Engineer: The surface our binder covers is a patch of loops and neighbouring helices on thiamine diphosphokinase from Paenibacillaceae.

The target sequence is: MMKKRAIVFSGGRLNEEDLQQIQPDDFIIGADKGALFLIEHGITPHVSVGDFDSITSEEQEQVKSASQRMIACDPVHKDLTDTELALEIAMEEQVDHVLFLGVTGTRMDHTLANVQILVRAMQHHISCAIMDAHNYIELTESTLEIQPMGYTYTSLIPMTAEVTGIQLEGFMYPLHNATLKMGQSRGVSNKLTAAKGTISIKSGLLLVIQSKD

The starting 92-residue minibinder is: SRIIKELQQQIWFSLVNIFSEAKKEGASKEEIEAIKKMQNLFLEVARVNELQAYKDFLKEIKKLGLDKNPAFKKVIKLTKELIKEKEKELAQ

The predicted pose of the binder on its target:
């Protein structure tokens, strides 16, 4: 059967073109201000989630009436961010993949914390990506294939002290059994040159970012 | 089928672009609401993915007068193509 996907619109930076990423079979989750964004653009999320403290009572009622399901969190006692809770909801739906939008473009601490959610998804064996206007962000502990998606660069960022056994094929600057260490800029701003690229590693966690200006 | 999914996505891209352009051009509140209705309806119709649902989608475009809006020309064309593909599937 076809892959099931959840798509999450969170409360960071969102643009109207982000709505083009919705596929009709997607399970649509709106987190916090992301829920309001969807509804203001005429899209009914399957689930809206968050504490909703930063929106008016009228906006909260709008979210409640326009969502198929609303999950309101206790803002005083929540242990998960709205984005982390959205991942939990997606896992309950037993999807094969989660795409996060609106998780970057504001405070850098939120952005870095949201990138770390890719590690949480991997620990639960859920394929996951983050996208914004300039970036498509994935994490791998083994193998990843890259298809042309309209990006200019592909960058490798270690998420562990070392990433070893790196094999990079189909890119302008290939790698063969290479090691990347945190704090080094090696592997940044590579370019896909073939119809597909292959990235594999033996150990560590590697962030793979396709980007454009 | 793969062809159906590709057509669904092209229709969706067009609907998103129609909304964005209407907002930039200062379209009336009534026109914006009609476009929002068609966006939301299309997601439901595509999820159901049944021949009659796509035919009803075209009827709703006409009911709202959106068939006279040049921006909907591509949506209508692609939906008719999708209907033809669904008819082929049912004939098998």
């Amino acid at each position: 059967m076809m892959k099931k996907r959840a798509i999450v619109f969170s409360g960071g930076r969102l643009n109207e073109e982000d709505l083009q990423q919705i596929q009709p079979d997607d399970f649509i989750i709106g987190a916090d201000k992301g829920a309001l964004f969807l509804i203001e653009h005429g899209i009914t999320p399957h689930v809206s989630v968050g504490d909703f403290d930063s929106i008016t009572s009228e906006e909260q009622e709008q979210v409640k009436s326009a969502s198929q399901r609303m999950i309101a969190c206790d803002p005083v006692h929540k242990d998960l961010t709205d984005t982390e809770l959205a991942l939990e909801i997606a896992m309950e739906e037993q999807v094969d993949h989660v795409l996060f939008l609106g998780v970057t473009g504001t405070r850098m601490d939120h952005t870095l914390a949201n990138v770390q959610i890719l590690v949480r998804a991997m620990q639960h064996h859920i394929s996951c990506a983050i996208m914004d206007a300039h970036n498509y962000i994935e994490l791998t502990e083994s193998t990843l294939e890259i298809q042309p998606m309209g990006y200019t660069y592909t960058s490798l960022i270690p998420m562990t002290a070392e990433v070893t056994g790196i094999q990079l094929e189909g890119f302008m600057y290939p790698l063969h059994n290479a090691t990347l260490k945190m704090g080094q800029s090696r592997g940044v701003s590579n370019k896909l040159t073939a119809a597909k690229g292959t990235i594999s590693i033996k150990s560590g966690l590697l962030l793979v970012i396709q980007s454009k200006d | 089928s793969r062809i159906i999914k590709e057509l669904q996505q092209q229709i969706w891209f067009s609907l998103v672009n129609i909304f964005s352009e209407a907002k930039k051009e200062g379209a009336s509140k009534e026109e914006i609401e009609a476009i929002k209705k068609m966006q939301n309806l299309f997601l439901e119709v595509a999820r159901v993915n049944e021949l009659q649902a796509y035919k009803d989608f075209l009827k709703e475009i006409k009911k709202l007068g959106l068939d006279k809006n040049p921006a909907f020309k591509k949506v209508i064309k692609l939906t008719k193509e999708l209907i033809k593909e669904k008819e082929k599937e049912l004939a098998q």

Analyst: Every structure and outcome here is a computed prediction, with no experimental test behind it.

Engineer: Each round makes swaps in the working design, our best binder so far. I need something at least as good. Does p.Val16Gln clear that bar?

Analyst: No, it is predicted to fall short. Val16, on the binder's first helix, rests against target Leu19 and Gln20. Glutamine only grazes the target, and hydrogen bonds from binder Trp12 and Asn17 to those residues disappear. The spot seems to prefer a nonpolar side chain, and valine stays.

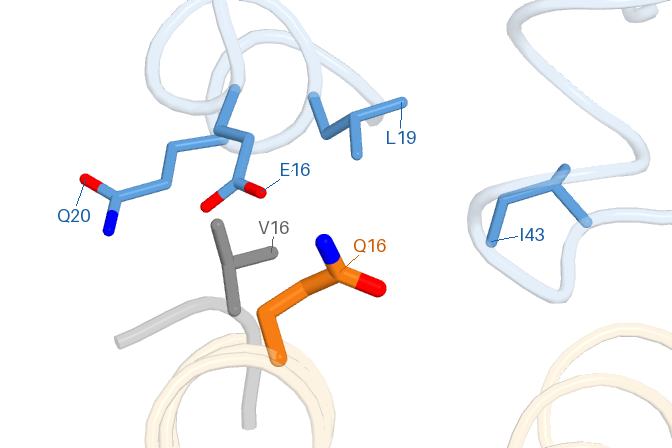
The p.Val16Gln swap, with the old side chain gray, the new one orange, and target Glu16, Leu19, Gln20 and Ile43 blue. These views use one predicted model apiece and draw its polar contacts as dashes; the text follows the consensus of the predictions, so the two can differ.

Engineer: What is your verdict on p.Trp12Val with p.Lys36Arg: help, hindrance or neither?

Analyst: A major predicted hindrance. Binder Trp12 hydrogen-bonds to the target backbone at Leu19 and Ile22, while Lys36, on the binder's second helix, bonds to the backbone of target Glu40. The variant cannot be placed reliably, so its contacts are unknown and neither swap takes the blame alone.

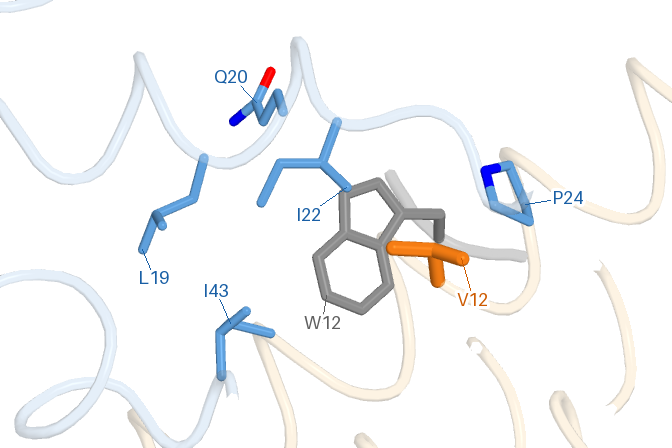
The p.Trp12Val swap beside target Leu19, Ile22 and Ile43.

Engineer: How does p.Arg47Tyr affect recognition of the target?

Analyst: Modelled recognition looks essentially the same. On the second helix, arginine hydrogen-bonds to target His46 and the backbone of Pro24 and Asp26, whereas tyrosine leans on target Asp25. Those bonds appear replaceable, though the working design keeps arginine.

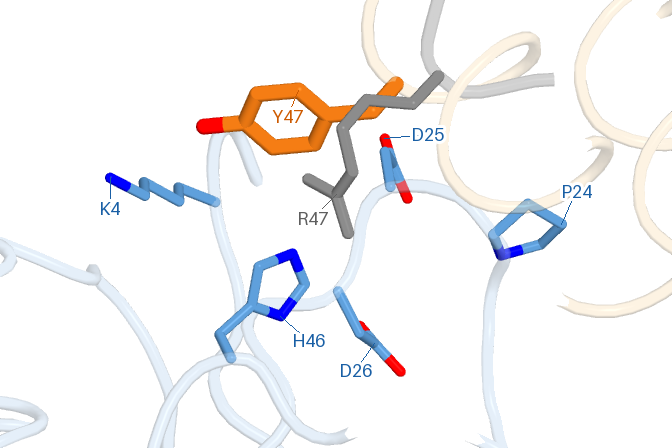
The p.Arg47Tyr swap near target Pro24, Asp25, Asp26 and His46.

Engineer: Characterise the combined effect of p.Lys5Met, p.Trp12Tyr and p.Phe19His.

Analyst: Very unfavourable: predicted binding suffers, with no dependable bound arrangement. These first-helix swaps remove the charge that pairs with target Asp25, shrink the ring lying against target Ile22, and make the ring beside target His41 more polar. Any of them could contribute.

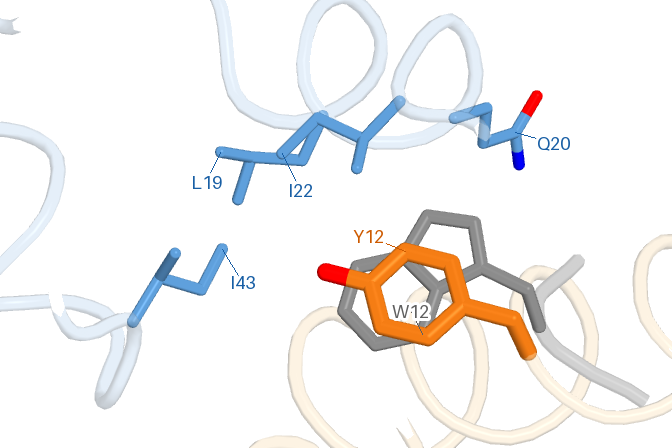
The p.Trp12Tyr swap, laid onto the earlier pose, with target Leu19, Gln20, Ile22 and Ile43.

Engineer: Does p.Asn17Asp with p.Gln39Glu tend to improve or spoil binding?

Analyst: It is expected to spoil it badly. Binder Asn17 hydrogen-bonds to target Gln20, and binder Gln39 brushes target His41. Added negative charge may suit this acidic patch poorly, but there is no trustworthy pose to check that against.

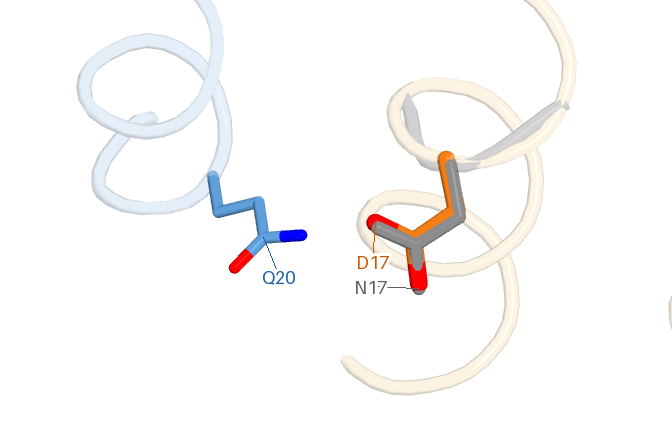
The p.Asn17Asp swap, overlaid on the earlier pose, with target Gln20.

Engineer: The working design is still the starting one. Does p.Val16Leu at least match it?

Analyst: Yes, and it is predicted to surpass it by far. Leucine keeps the contacts with target Leu19 and Gln20, and its longer nonpolar side chain probably fills the space better. Binder Gln8 and Trp12 also settle against target Pro24, although binder Asn17 and Arg47 lose hydrogen bonds. This becomes the working design.

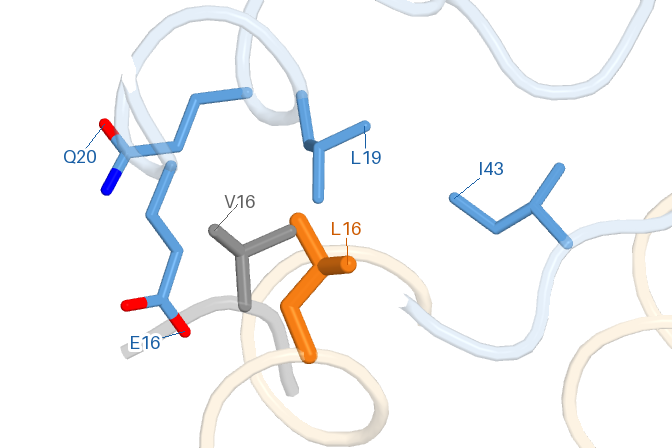
The p.Val16Leu swap among target Glu16, Leu19, Gln20 and Ile43.

Engineer: Are p.Lys5Arg, p.Trp12Tyr and p.Leu43Tyr together a help, a hindrance or neither?

Analyst: A severe hindrance in the predictions, leaving the binder's placement uncertain. Arginine retains the charge facing target Asp25, but tyrosine may fail to reproduce tryptophan's fit, or may crowd target Pro24 where the second helix's Leu43 sits. This round cannot separate those possibilities.

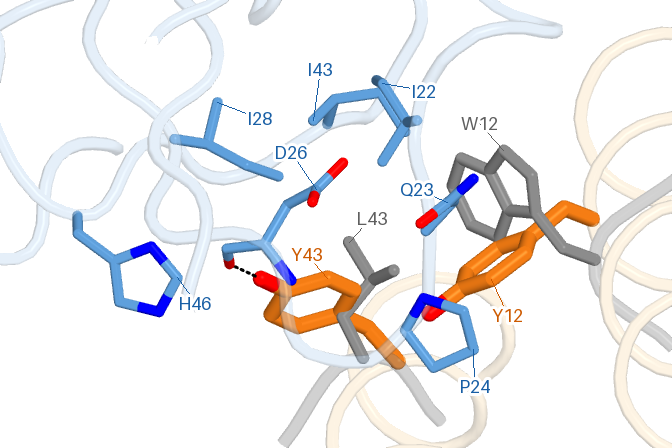
The p.Leu43Tyr and p.Trp12Tyr swaps around target Ile22, Pro24, Ile28 and Ile43.

Engineer: What happens to recognition with p.Lys5Glu, p.Gln9His and p.Leu43Lys?

Analyst: Computed recognition suffers greatly, and no convincing complex emerges. The swaps reverse the charge facing target Asp25, replace the glutamine bonded to target Ile22's backbone, and put a charge where leucine meets target Pro24. Each is a plausible cost.

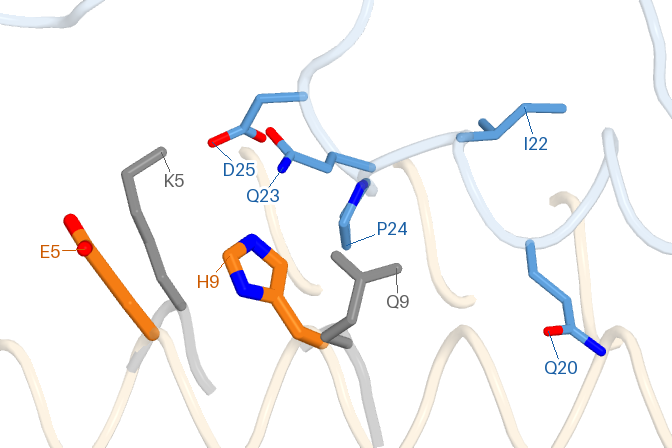
The p.Gln9His and p.Lys5Glu swaps near target Ile22, Gln23 and Asp25.

Engineer: How would you characterise p.Gln39Leu?

Analyst: Neutral: predicted binding is about the same. Both side chains only skim target Gly42 and Ile43 from the second helix, so leucine probably has little surface to bury. Glutamine stays.

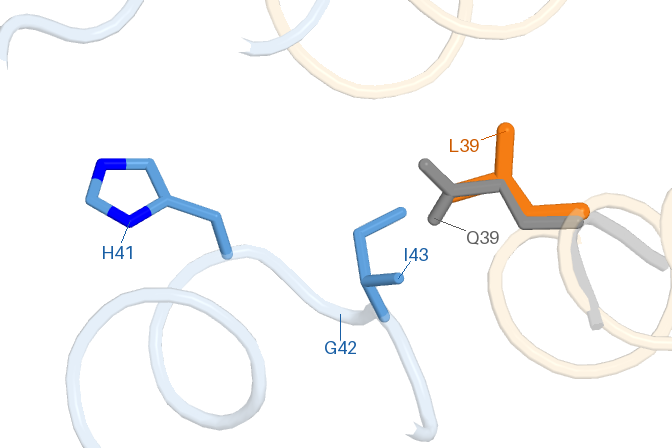
The p.Gln39Leu swap beside target His41, Gly42 and Ile43.

Engineer: Do p.Leu16Val, p.Glu30Lys and p.Glu44Lys together improve or spoil binding?

Analyst: They are predicted to spoil it considerably. Valine still meets target Leu19 and Gln20, but binder Trp12 loses target Pro24. Neither new lysine on the second helix holds a steady target contact. Undoing the leucine gain is a likely cause, though the charge reversals may also matter.

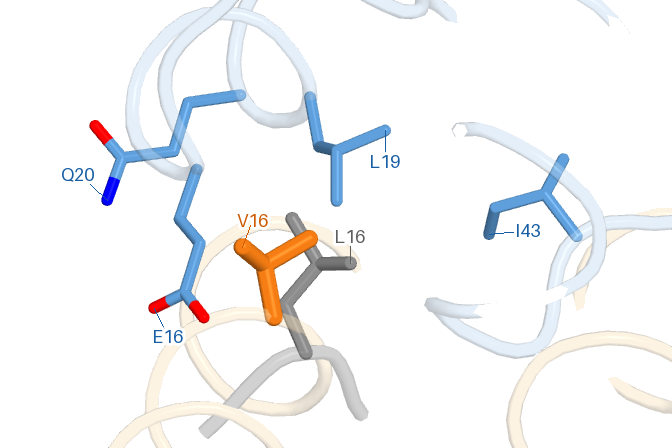
The p.Leu16Val swap with target Glu16, Leu19, Gln20 and Ile43.

Engineer: Does a variant with p.Phe13Ile, p.Glu21Gln and p.Tyr54Phe meet the working design's standard?

Analyst: Yes, and the prediction puts it ahead. Isoleucine gives up phenylalanine's contact with target Gln20, while binder positions 21 and 54, on the first and third helices, have no steady target contact before or after. Binder Gln39 gains hydrogen bonds to the backbone of target His41 and Gly42, but the contacts don't reveal which swap helps. All three carry forward.

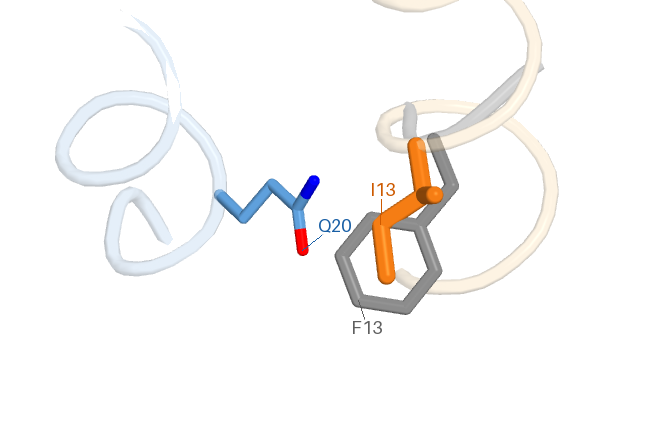
The p.Phe13Ile swap near target Gln20.

Engineer: And your verdict on p.Trp12Val alone?

Analyst: A large hindrance to modelled binding. Tryptophan spans target Ile22, Pro24 and Ile43 and bonds to the backbone of Leu19. Valine retains only the Pro24 contact, and binder Phe42 and Leu43 lose theirs with that proline. This isolated swap suggests that the broad ring, with its hydrogen-bond donor, anchors the interface.

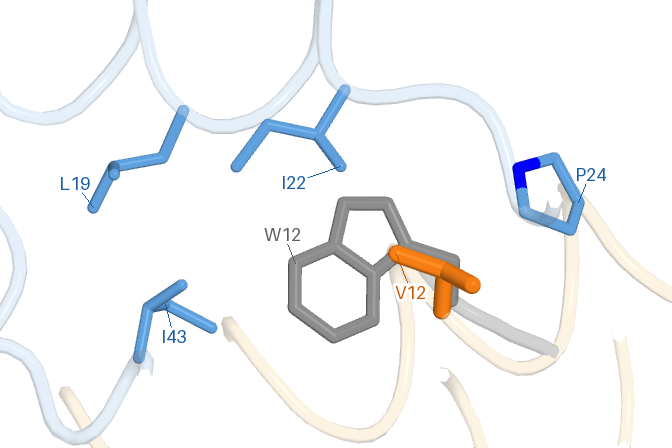
The p.Trp12Val swap among target Leu19, Ile22, Pro24 and Ile43.

Engineer: Help me understand how p.Lys5Arg, p.Gln8Ser and p.Leu16Lys affect recognition.

Analyst: Predicted recognition suffers sharply, and the binder shifts. Arginine lacks the salt bridge to target Asp25, serine scarcely reaches target Pro24, and lysine loses leucine's snug contact with target Leu19 and Gln20. New salt bridges to target Glu16 and Glu17 apparently cannot compensate.

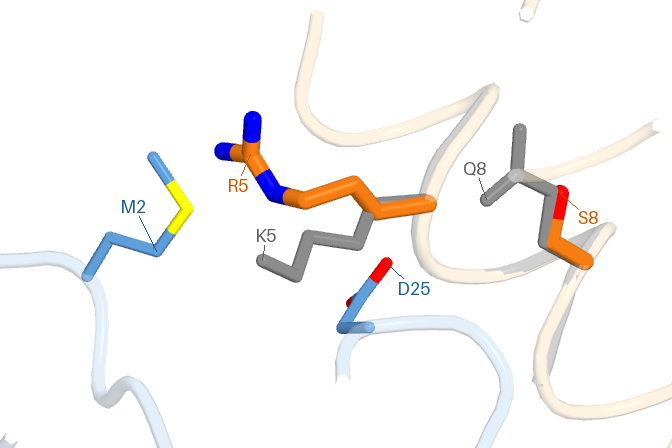
The p.Lys5Arg and p.Gln8Ser swaps with target Met2 and Asp25, the old binder laid onto the new pose.

Engineer: Characterise p.Lys36Ser with p.Phe42Leu.

Analyst: Favourable: computed binding improves. Serine keeps lysine's contact with target Gly42 and adds a hydrogen bond to its backbone, while leucine takes over against target Pro24. Binder Leu43 now reaches target Ile28, and binder Ala46 target Asp25, although binder Gln39 loses its hydrogen bonds. Smaller side chains may let the second helix seat better. Both swaps share the credit and enter the working design.

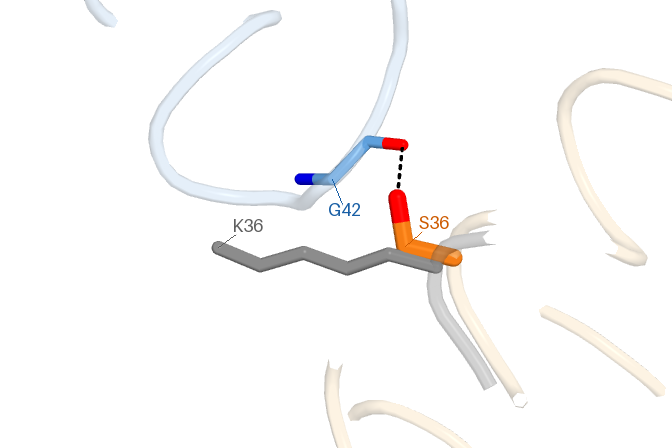
The p.Lys36Ser swap beside target Gly42.

Engineer: Does p.Ala46Tyr tend to improve or spoil binding?

Analyst: It is expected to spoil it substantially. Alanine, on the second helix, nestles against target Pro24 and Asp25, but tyrosine keeps only Pro24. Binder Lys5 loses its salt bridge, and binder Trp12 its bond to target Ile22. The ring is probably too bulky here, so alanine stays.

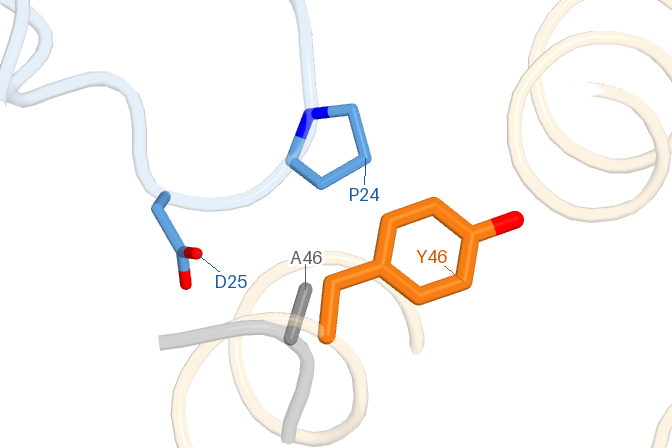
The p.Ala46Tyr swap against target Pro24 and Asp25.

Engineer: Which design comes out best overall?

Analyst: The one carrying p.Phe13Ile, p.Val16Leu, p.Glu21Gln, p.Lys36Ser, p.Phe42Leu and p.Tyr54Phe. It is predicted to bind far better than the start, with a confidently modelled interface.

Its sequence is: SRIIKELQQQIWISLLNIFSQAKKEGASKEEIEAISKMQNLLLEVARVNELQAFKDFLKEIKKLGLDKNPAFKKVIKLTKELIKEKEKELAQ

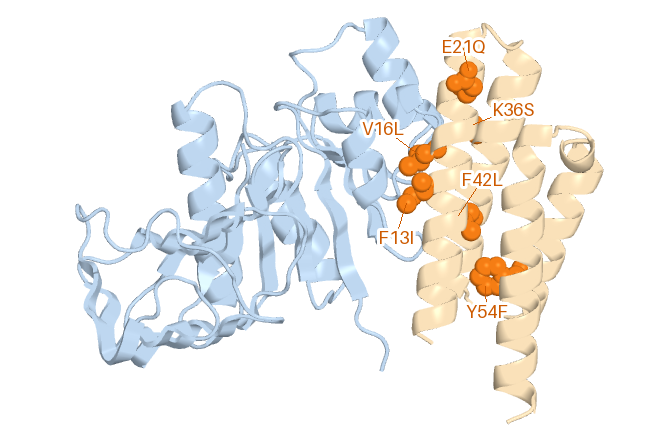
The whole final complex, with the target pale blue, the binder pale orange, and side chains that differ from the start as orange spheres.

Engineer: So what does this target want from a binder?

Analyst: On the first helix, the predictions favour tryptophan at 12, spanning target Ile22, Pro24 and Ile43, and leucine at 16, against target Leu19 and Gln20. Binder Lys5 pairs with target Asp25, while binder Gln9, Ser36 and Asn40 hydrogen-bond to the target backbone, though no round isolates their contributions.

On the second helix, they favour nonpolar side chains around target Pro24: leucines at 42 and 43, and a small alanine at 46. Binder positions 39 and 47 tolerate leucine and tyrosine respectively. The predictions argue against shrinking position 12, making 16 polar or adding bulk at 46 and, more tentatively, against adding negative charge opposite this acidic surface.